Designing a minibinder against RecX

The target is the regulatory protein RecX from Clostridia.

Target sequence: MKIKAERGKANKIHILCDGEYTYTVDADFWYSCPYRSVQSIDDEQELAEFNFSVGSRCAFNAGLRLLGYGDHSKKELTRRLVQKGHSKECAEAAADRLEELGYIDDERCAENLARTLSERKGMSAKRVACELIRKGIPREIADNAASGLDFDPILRIIELLNTKYSRSLSDEKGVKRTIASLQRLGYGWSDIKSALRQAELETEDFDDV

Starting binder sequence: SSDDDSGLSLEERLERIAREAEERVGATDDPEEVRRIAREVMEKLRELVKEYGEDKVGDQFVDIGHKVIKRNSR

Co-folded model of the target and the binder:
Amino acid sequence: MKIKAERGKANKIHILCDGEYTYTVDADFWYSCPYRSVQSIDDEQELAEFNFSVGSRCAFNAGLRLLGYGDHSKKELTRRLVQKGHSKECAEAAADRLEELGYIDDERCAENLARTLSERKGMSAKRVACELIRKGIPREIADNAASGLDFDPILRIIELLNTKYSRSLSDEKGVKRTIASLQRLGYGWSDIKSALRQAELETEDFDDV
Amino acid sequence: SSDDDSGLSLEERLERIAREAEERVGATDDPEEVRRIAREVMEKLRELVKEYGEDKVGDQFVDIGHKVIKRNSR
Repeated sequence: MKIKAERGKANKIHILCDGEYTYTVDADFWYSCPYRSVQSIDDEQELAEFNFSVGSRCAFNAGLRLLGYGDHSKKELTRRLVQKGHSKECAEAAADRLEELGYIDDERCAENLARTLSERKGMSAKRVACELIRKGIPREIADNAASGLDFDPILRIIELLNTKYSRSLSDEKGVKRTIASLQRLGYGWSDIKSALRQAELETEDFDDV
Repeated sequence: SSDDDSGLSLEERLERIAREAEERVGATDDPEEVRRIAREVMEKLRELVKEYGEDKVGDQFVDIGHKVIKRNSR
């Protein structure tokens, strides 16, 4: 394989492999690596090492750009890098390095998303854990973040009944829709029933004199 | 007032972020503090991406990310 490096704008180096633009890396990396003076690589082992070294830096730089749009789990970032054309090995190495340096952190990503899902969406801890796993958070981290929410499910349902569902409890059809909605948020029937009973008791004794 | 009241250009705002990050990273030996600085830089850069678009900020995002790493390298 023939290798040619061309200086691009600012600090960019474009790497051509057999005449085809294959990688773009930063100049600091290129001029500090062993390949800066290499015009061809024919050995299969050396070629694999070249593609991993240069490709991992290329994937790392692409990962930094993706993080400009928002936070990512490690798994989600790796998947997006592969979808952009990086090899799985390079994408994984880049994501590992970004995690090591603090640019991604699955635990913080999980904690922040868990709080948003619970507070803004009203989700139960069980539903929060499921959504975190769908976002690529490891099961152990997702379970820990969900358990760290530290709320009583019955009290949370009462709060939702008094806010989100406050106008839905006036007739039997509205109560049935409210129960279905709470079940979709991941609350169990036992907790829903207890919350409905407790809310009814709290309002049953009110006389407006 | 905020730090954007002076009418700074995008390039001037990016240079300020990079300089402040390099100073803070150079002032500590604690790897956890460096990780905290990296997160704060990422948040500042994301605000610039929202304001100016990724097309104008993306390359500088990479450059600034490497400046924080370079100061932290062993």

All structures, and the effects of every edit, are inferred by computation rather than measured.

The first design applies A38G+H66L to the binder. A38, in helix 2, rests on target Y103, while H66, in helix 3, lies against target R57, F60 and N61 and hydrogen-bonds to N61. The predicted effect is beneficial, and this becomes the working design. G38 only grazes the target, and L66 trades the hydrogen bond for packing against target D26, F60, N61 and L64. Leucine probably suits the nonpolar F60 and L64, although neither edit is tested alone.

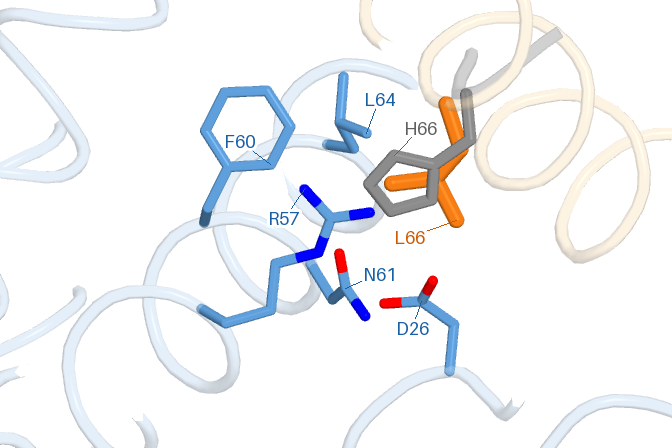
H66L beside target D26, R57, F60, N61 and L64, with the old side chain gray, the new one orange and target residues blue. The close-ups each come from a single predicted structure, whose polar contacts are dashed; the text goes by what most predictions agree on, which may be fewer bonds.

Next comes D59E+F61V. Binder D59 forms a salt bridge with target R65, and F61 covers target L64, L67 and G68. Against the working design, the pair likely wins on predicted binding, and both edits are kept. E59 bridges to target K12 as well as R65, while V61 touches only G68. Binder M42 and R46 gain contacts with target L67 and G68, so removing the ring may let helix 2 settle closer.

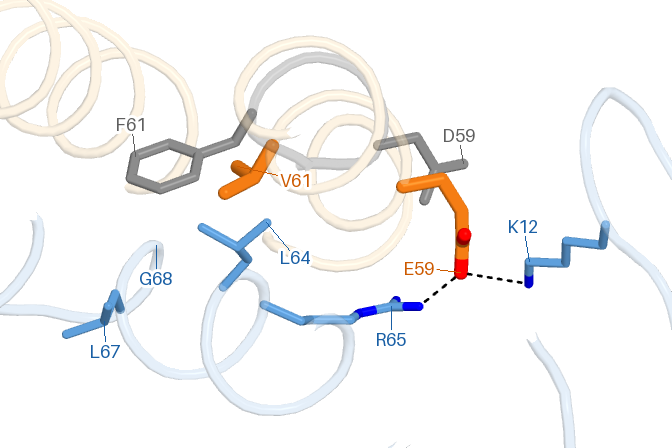
F61V and D59E near target K12, L64, R65, L67 and G68.

V49I+V61F replaces two binder valines near target G68: V49 grazes it and V61 rests on it. In the model, association seems to deteriorate sharply, and the edits are dropped. I49 reaches G68 and F61 again covers target L64, L67 and G68, but binder R46 loses G68 and V62 loses target N61. Extra bulk here may displace neighboring contacts.

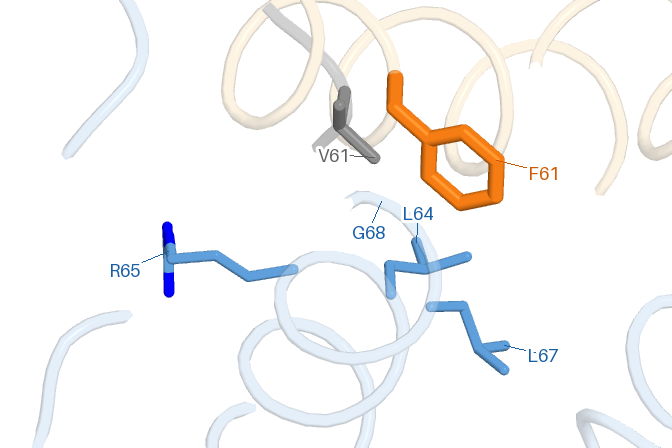
V61F near target L64, R65, L67 and G68.

Here R35L+G38M is examined. Binder R35 lies against target L101 and G102, and G38 skims target Y103. Predicted binding is diminished, so the working design stands. L35 retains only G102, while M38 gains packing against Y103. Either a poorer fit at 35 or crowding at 38 could be responsible.

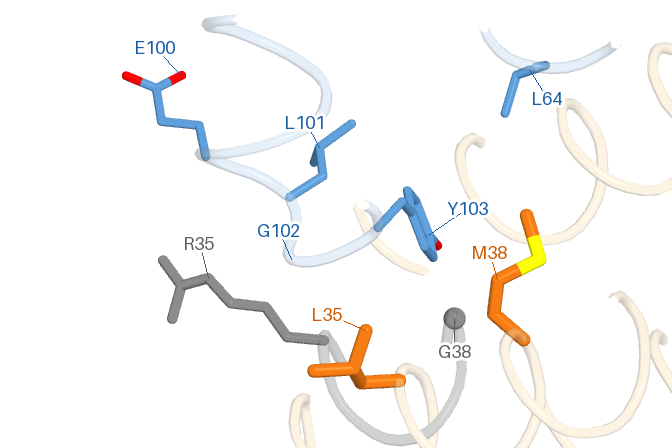
R35L and G38M near target L101, G102 and Y103.

M42R+I69T alters two nonpolar binder residues. M42 touches target L67 and Y103, and I69 sits among target F60, L101 and Y103. The computed verdict is strongly detrimental, and neither edit is kept. The binder can no longer be placed reliably, so its new contacts are unknown. A charge and a hydroxyl would both be costly to bury against this hydrophobic surface, which plausibly explains the loss.

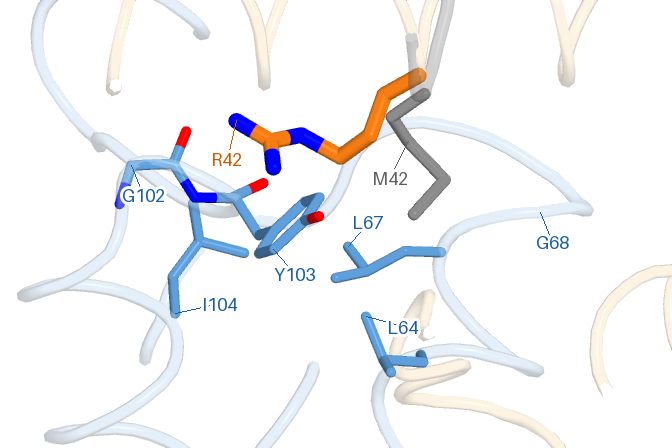
M42R, overlaid on the earlier design's pose, near target L64, L67 and Y103.

In E59G+V62A, the outgoing E59 pairs with target K12 and R65, and V62 nestles against target N61 and R65. This design likely loses by a wide margin on predicted binding and is set aside. G59 has no stable partner, and A62 touches only target L64. Lost salt bridges and reduced packing may both contribute.

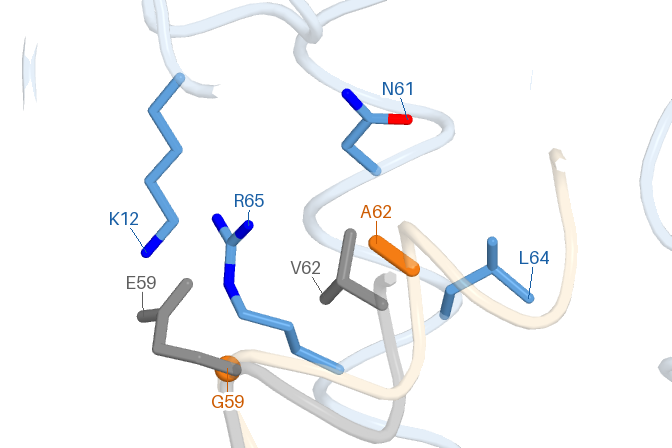
V62A and E59G near target K12, N61, L64 and R65.

R35L+L66Q changes binder R35, which meets target L101 and G102, and L66, which meets target D26, F60, N61 and L64. Modelled association seems to weaken greatly, and the working design is retained. L35 again touches only G102. Q66 keeps D26 and hydrogen-bonds to N61 but leaves F60 and L64, suggesting that a polar bond poorly replaces nonpolar packing here. R35L may share the blame.

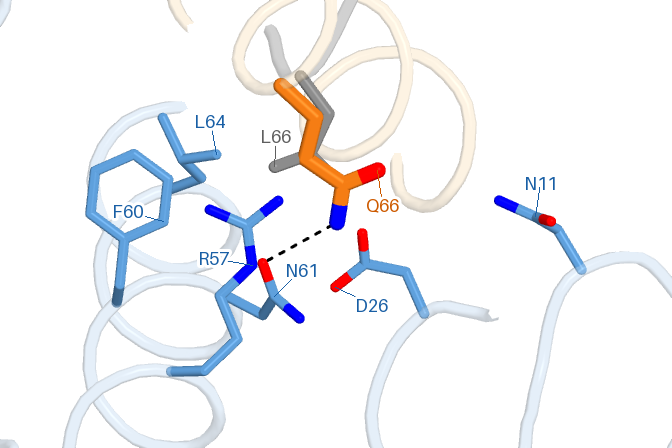
L66Q near target D26, F60, N61 and L64.

The next design, E54L+E59I, replaces two binder acids. E54 forms a salt bridge with target R65 and both touches and hydrogen-bonds to target Y69, while E59 pairs with K12 and R65. Computed binding is greatly diminished, and the edits are discarded. L54 keeps only the packing against Y69, and I59 finds no lasting contact. Leaving the target's basic patch without either acid is the likely cost.

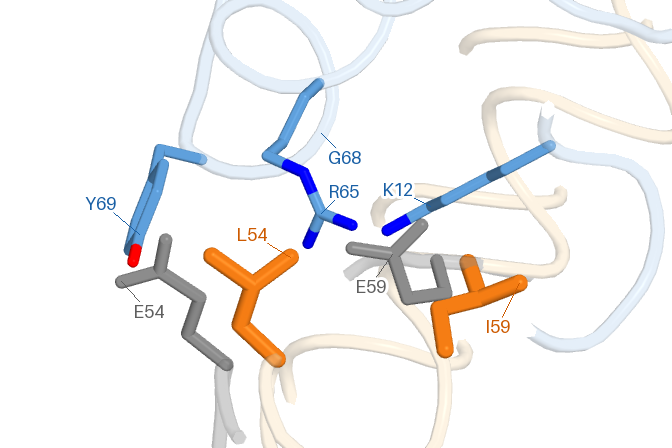
E54L and E59I near target K12, R65, G68 and Y69.

E54V+L66M revisits binder E54, the partner of target R65 and Y69, and L66, seated on target D26, F60, N61 and L64. The predicted verdict is detrimental, so nothing is carried forward. V54 touches Y69 without the salt bridge or hydrogen bond, and M66 exchanges N61 for target R57. The cost could lie in those lost polar bonds or in the fit of the more flexible methionine.

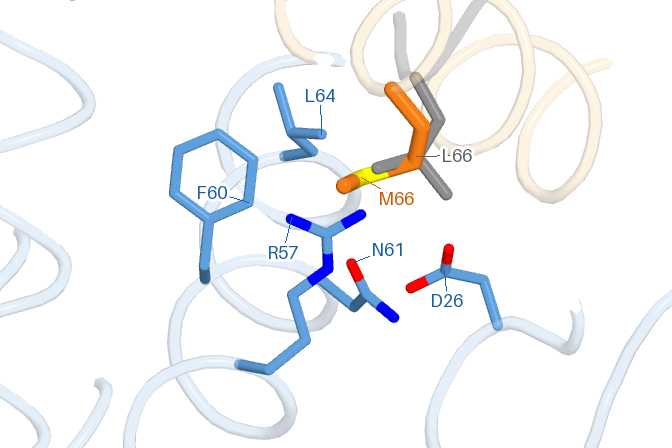
L66M near target D26, R57, F60, N61 and L64.

V62S+I69W replaces binder V62, against target N61 and R65, and I69, against target F60, L101 and Y103. Compared with the working design, it is expected to lose heavily on binding and is dropped. S62 hydrogen-bonds to the N61 backbone. W69 touches L101 and Y103 and hydrogen-bonds to the latter, but misses F60. The new bonds apparently cannot make up for closely fitted aliphatic side chains.

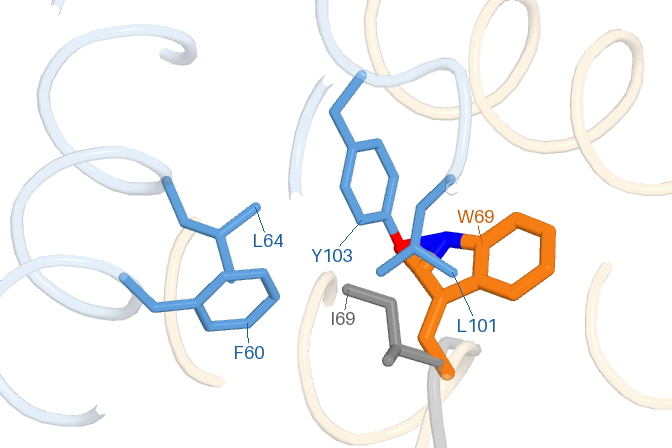
I69W near target F60, L64, L101 and Y103.

In R35K+E43Q, binder R35 starts against target L101 and G102, while E43 only brushes target N112. Predicted association seems to hold, and the working design stays as it is. K35 keeps L101 and hydrogen-bonds to the backbone of target E100, and Q43 has no consistent contact. Lysine appears an adequate substitute, and position 43 looks peripheral.

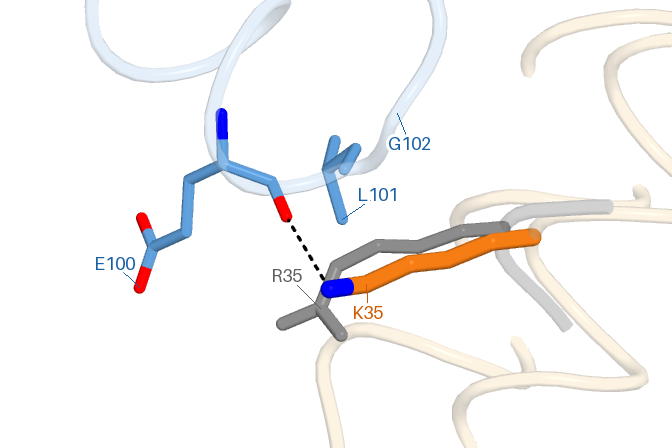
R35K near target E100, L101 and G102.

R35K+K70E pairs the same edit of R35, beside target L101 and G102, with a charge reversal at binder K70, which forms a salt bridge with target D28. Modelled binding is essentially unaffected, and the edits are not adopted. K35 keeps both of the arginine's contacts, while E70 makes no persistent contact. The D28 bridge probably contributes little, as is common for ion pairs exposed to water.

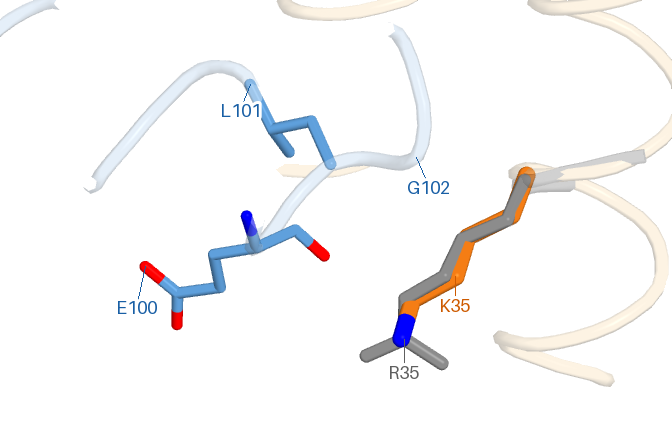
R35K alongside target E100, L101 and G102.

E59D+G65M shortens the binder acid that pairs with target K12 and R65 and adds a side chain at binder G65, whose backbone hydrogen-bonds to target Y103. The computed verdict is beneficial, and this becomes the working design. D59 keeps both salt bridges. M65 lies against target L64 and Y103, and binder I69 also reaches L64, although M42 loses Y103. Methionine plausibly fills spare room over the hydrophobic patch, but its share cannot be separated from that of E59D.

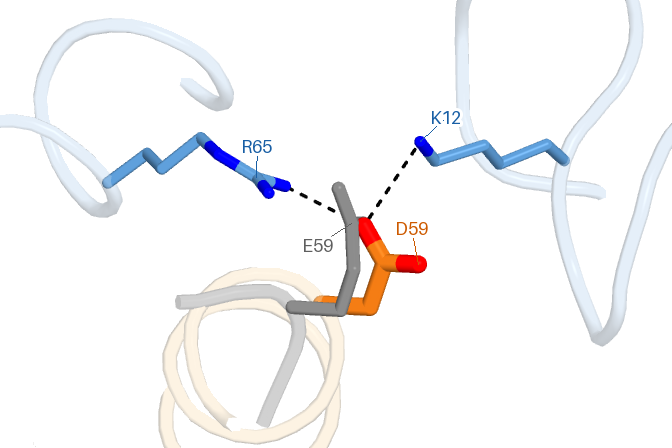
E59D near target K12 and R65.

G58Y+L66D changes binder G58, which just skims target R65, and L66, still on target D26, F60, N61 and L64. The pair likely loses badly on predicted binding and is rejected. No dependable arrangement of the complex emerges, so any explanation is tentative. Aspartate would put a negative charge near D26 and the nonpolar F60 and L64, and tyrosine may not fit where glycine sits.

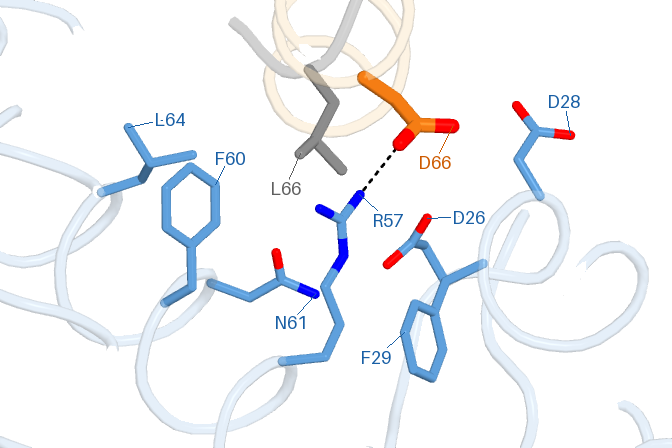
L66D near target D26, D28, F60, N61 and L64.

In E54R+I69V, the outgoing E54 engages target R65 and Y69, and I69 touches target F60, L64, L101 and Y103. Modelled association seems to hold, leaving the working design in place. R54 still rests on Y69 but loses the polar bonds and approaches the like-charged target R80. V69 keeps F60 and L101. A new salt bridge from binder R46 to target D71 may compensate, though the contacts do not fully explain the tie.

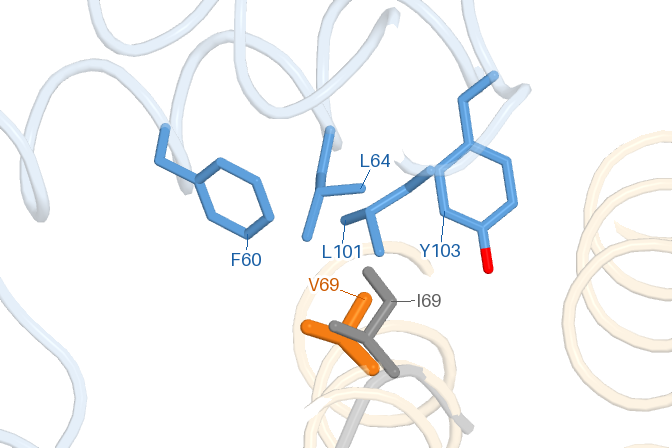
I69V near target F60, L64, L101 and Y103.

The best design overall carries A38G+F61V+G65M+H66L, with position 59 back at its original aspartate. Its interface is confidently modelled, and it is predicted to bind far better than the start.

Final sequence: SSDDDSGLSLEERLERIAREAEERVGATDDPEEVRRIGREVMEKLRELVKEYGEDKVGDQVVDIMLKVIKRNSR

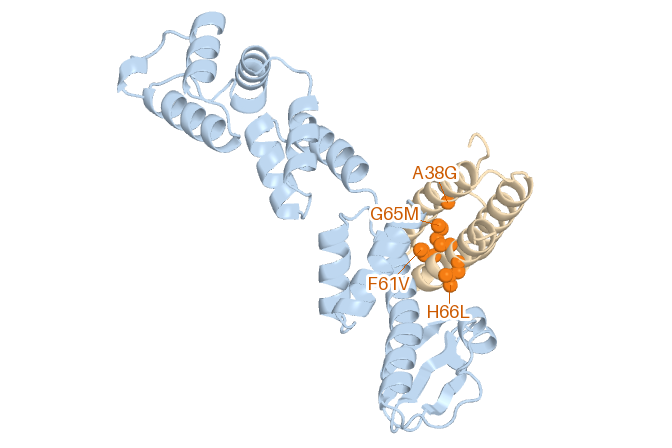
The final complex, with the target pale blue, the binder pale orange and side chains that differ from the start as orange spheres.

The predictions favor a nonpolar face on binder helix 3, built from V62, M65, L66 and I69, over the target surface around F60, N61, L64, L101 and Y103. They also favor an acid at binder position 59, either aspartate or glutamate, facing target K12 and R65. From helix 2, M42 covers target L67, and R46 hydrogen-bonds to the backbone of target L67 and G70. Glycine at binder position 38 and valine at 61 accompany the gains, while lysine at 35, valine at 69 and charge reversals at 54 and 70 appear tolerated.

Because the edits come in pairs, what to avoid is an inference. The predictions disfavor designs with polar or charged replacements at binder positions 42, 62, 66 or 69, no acid at 59, leucine at 35, or large aromatic rings at 58, 61 or 69. On this surface, a new hydrogen bond is not expected to repay the loss of well-fitted nonpolar packing.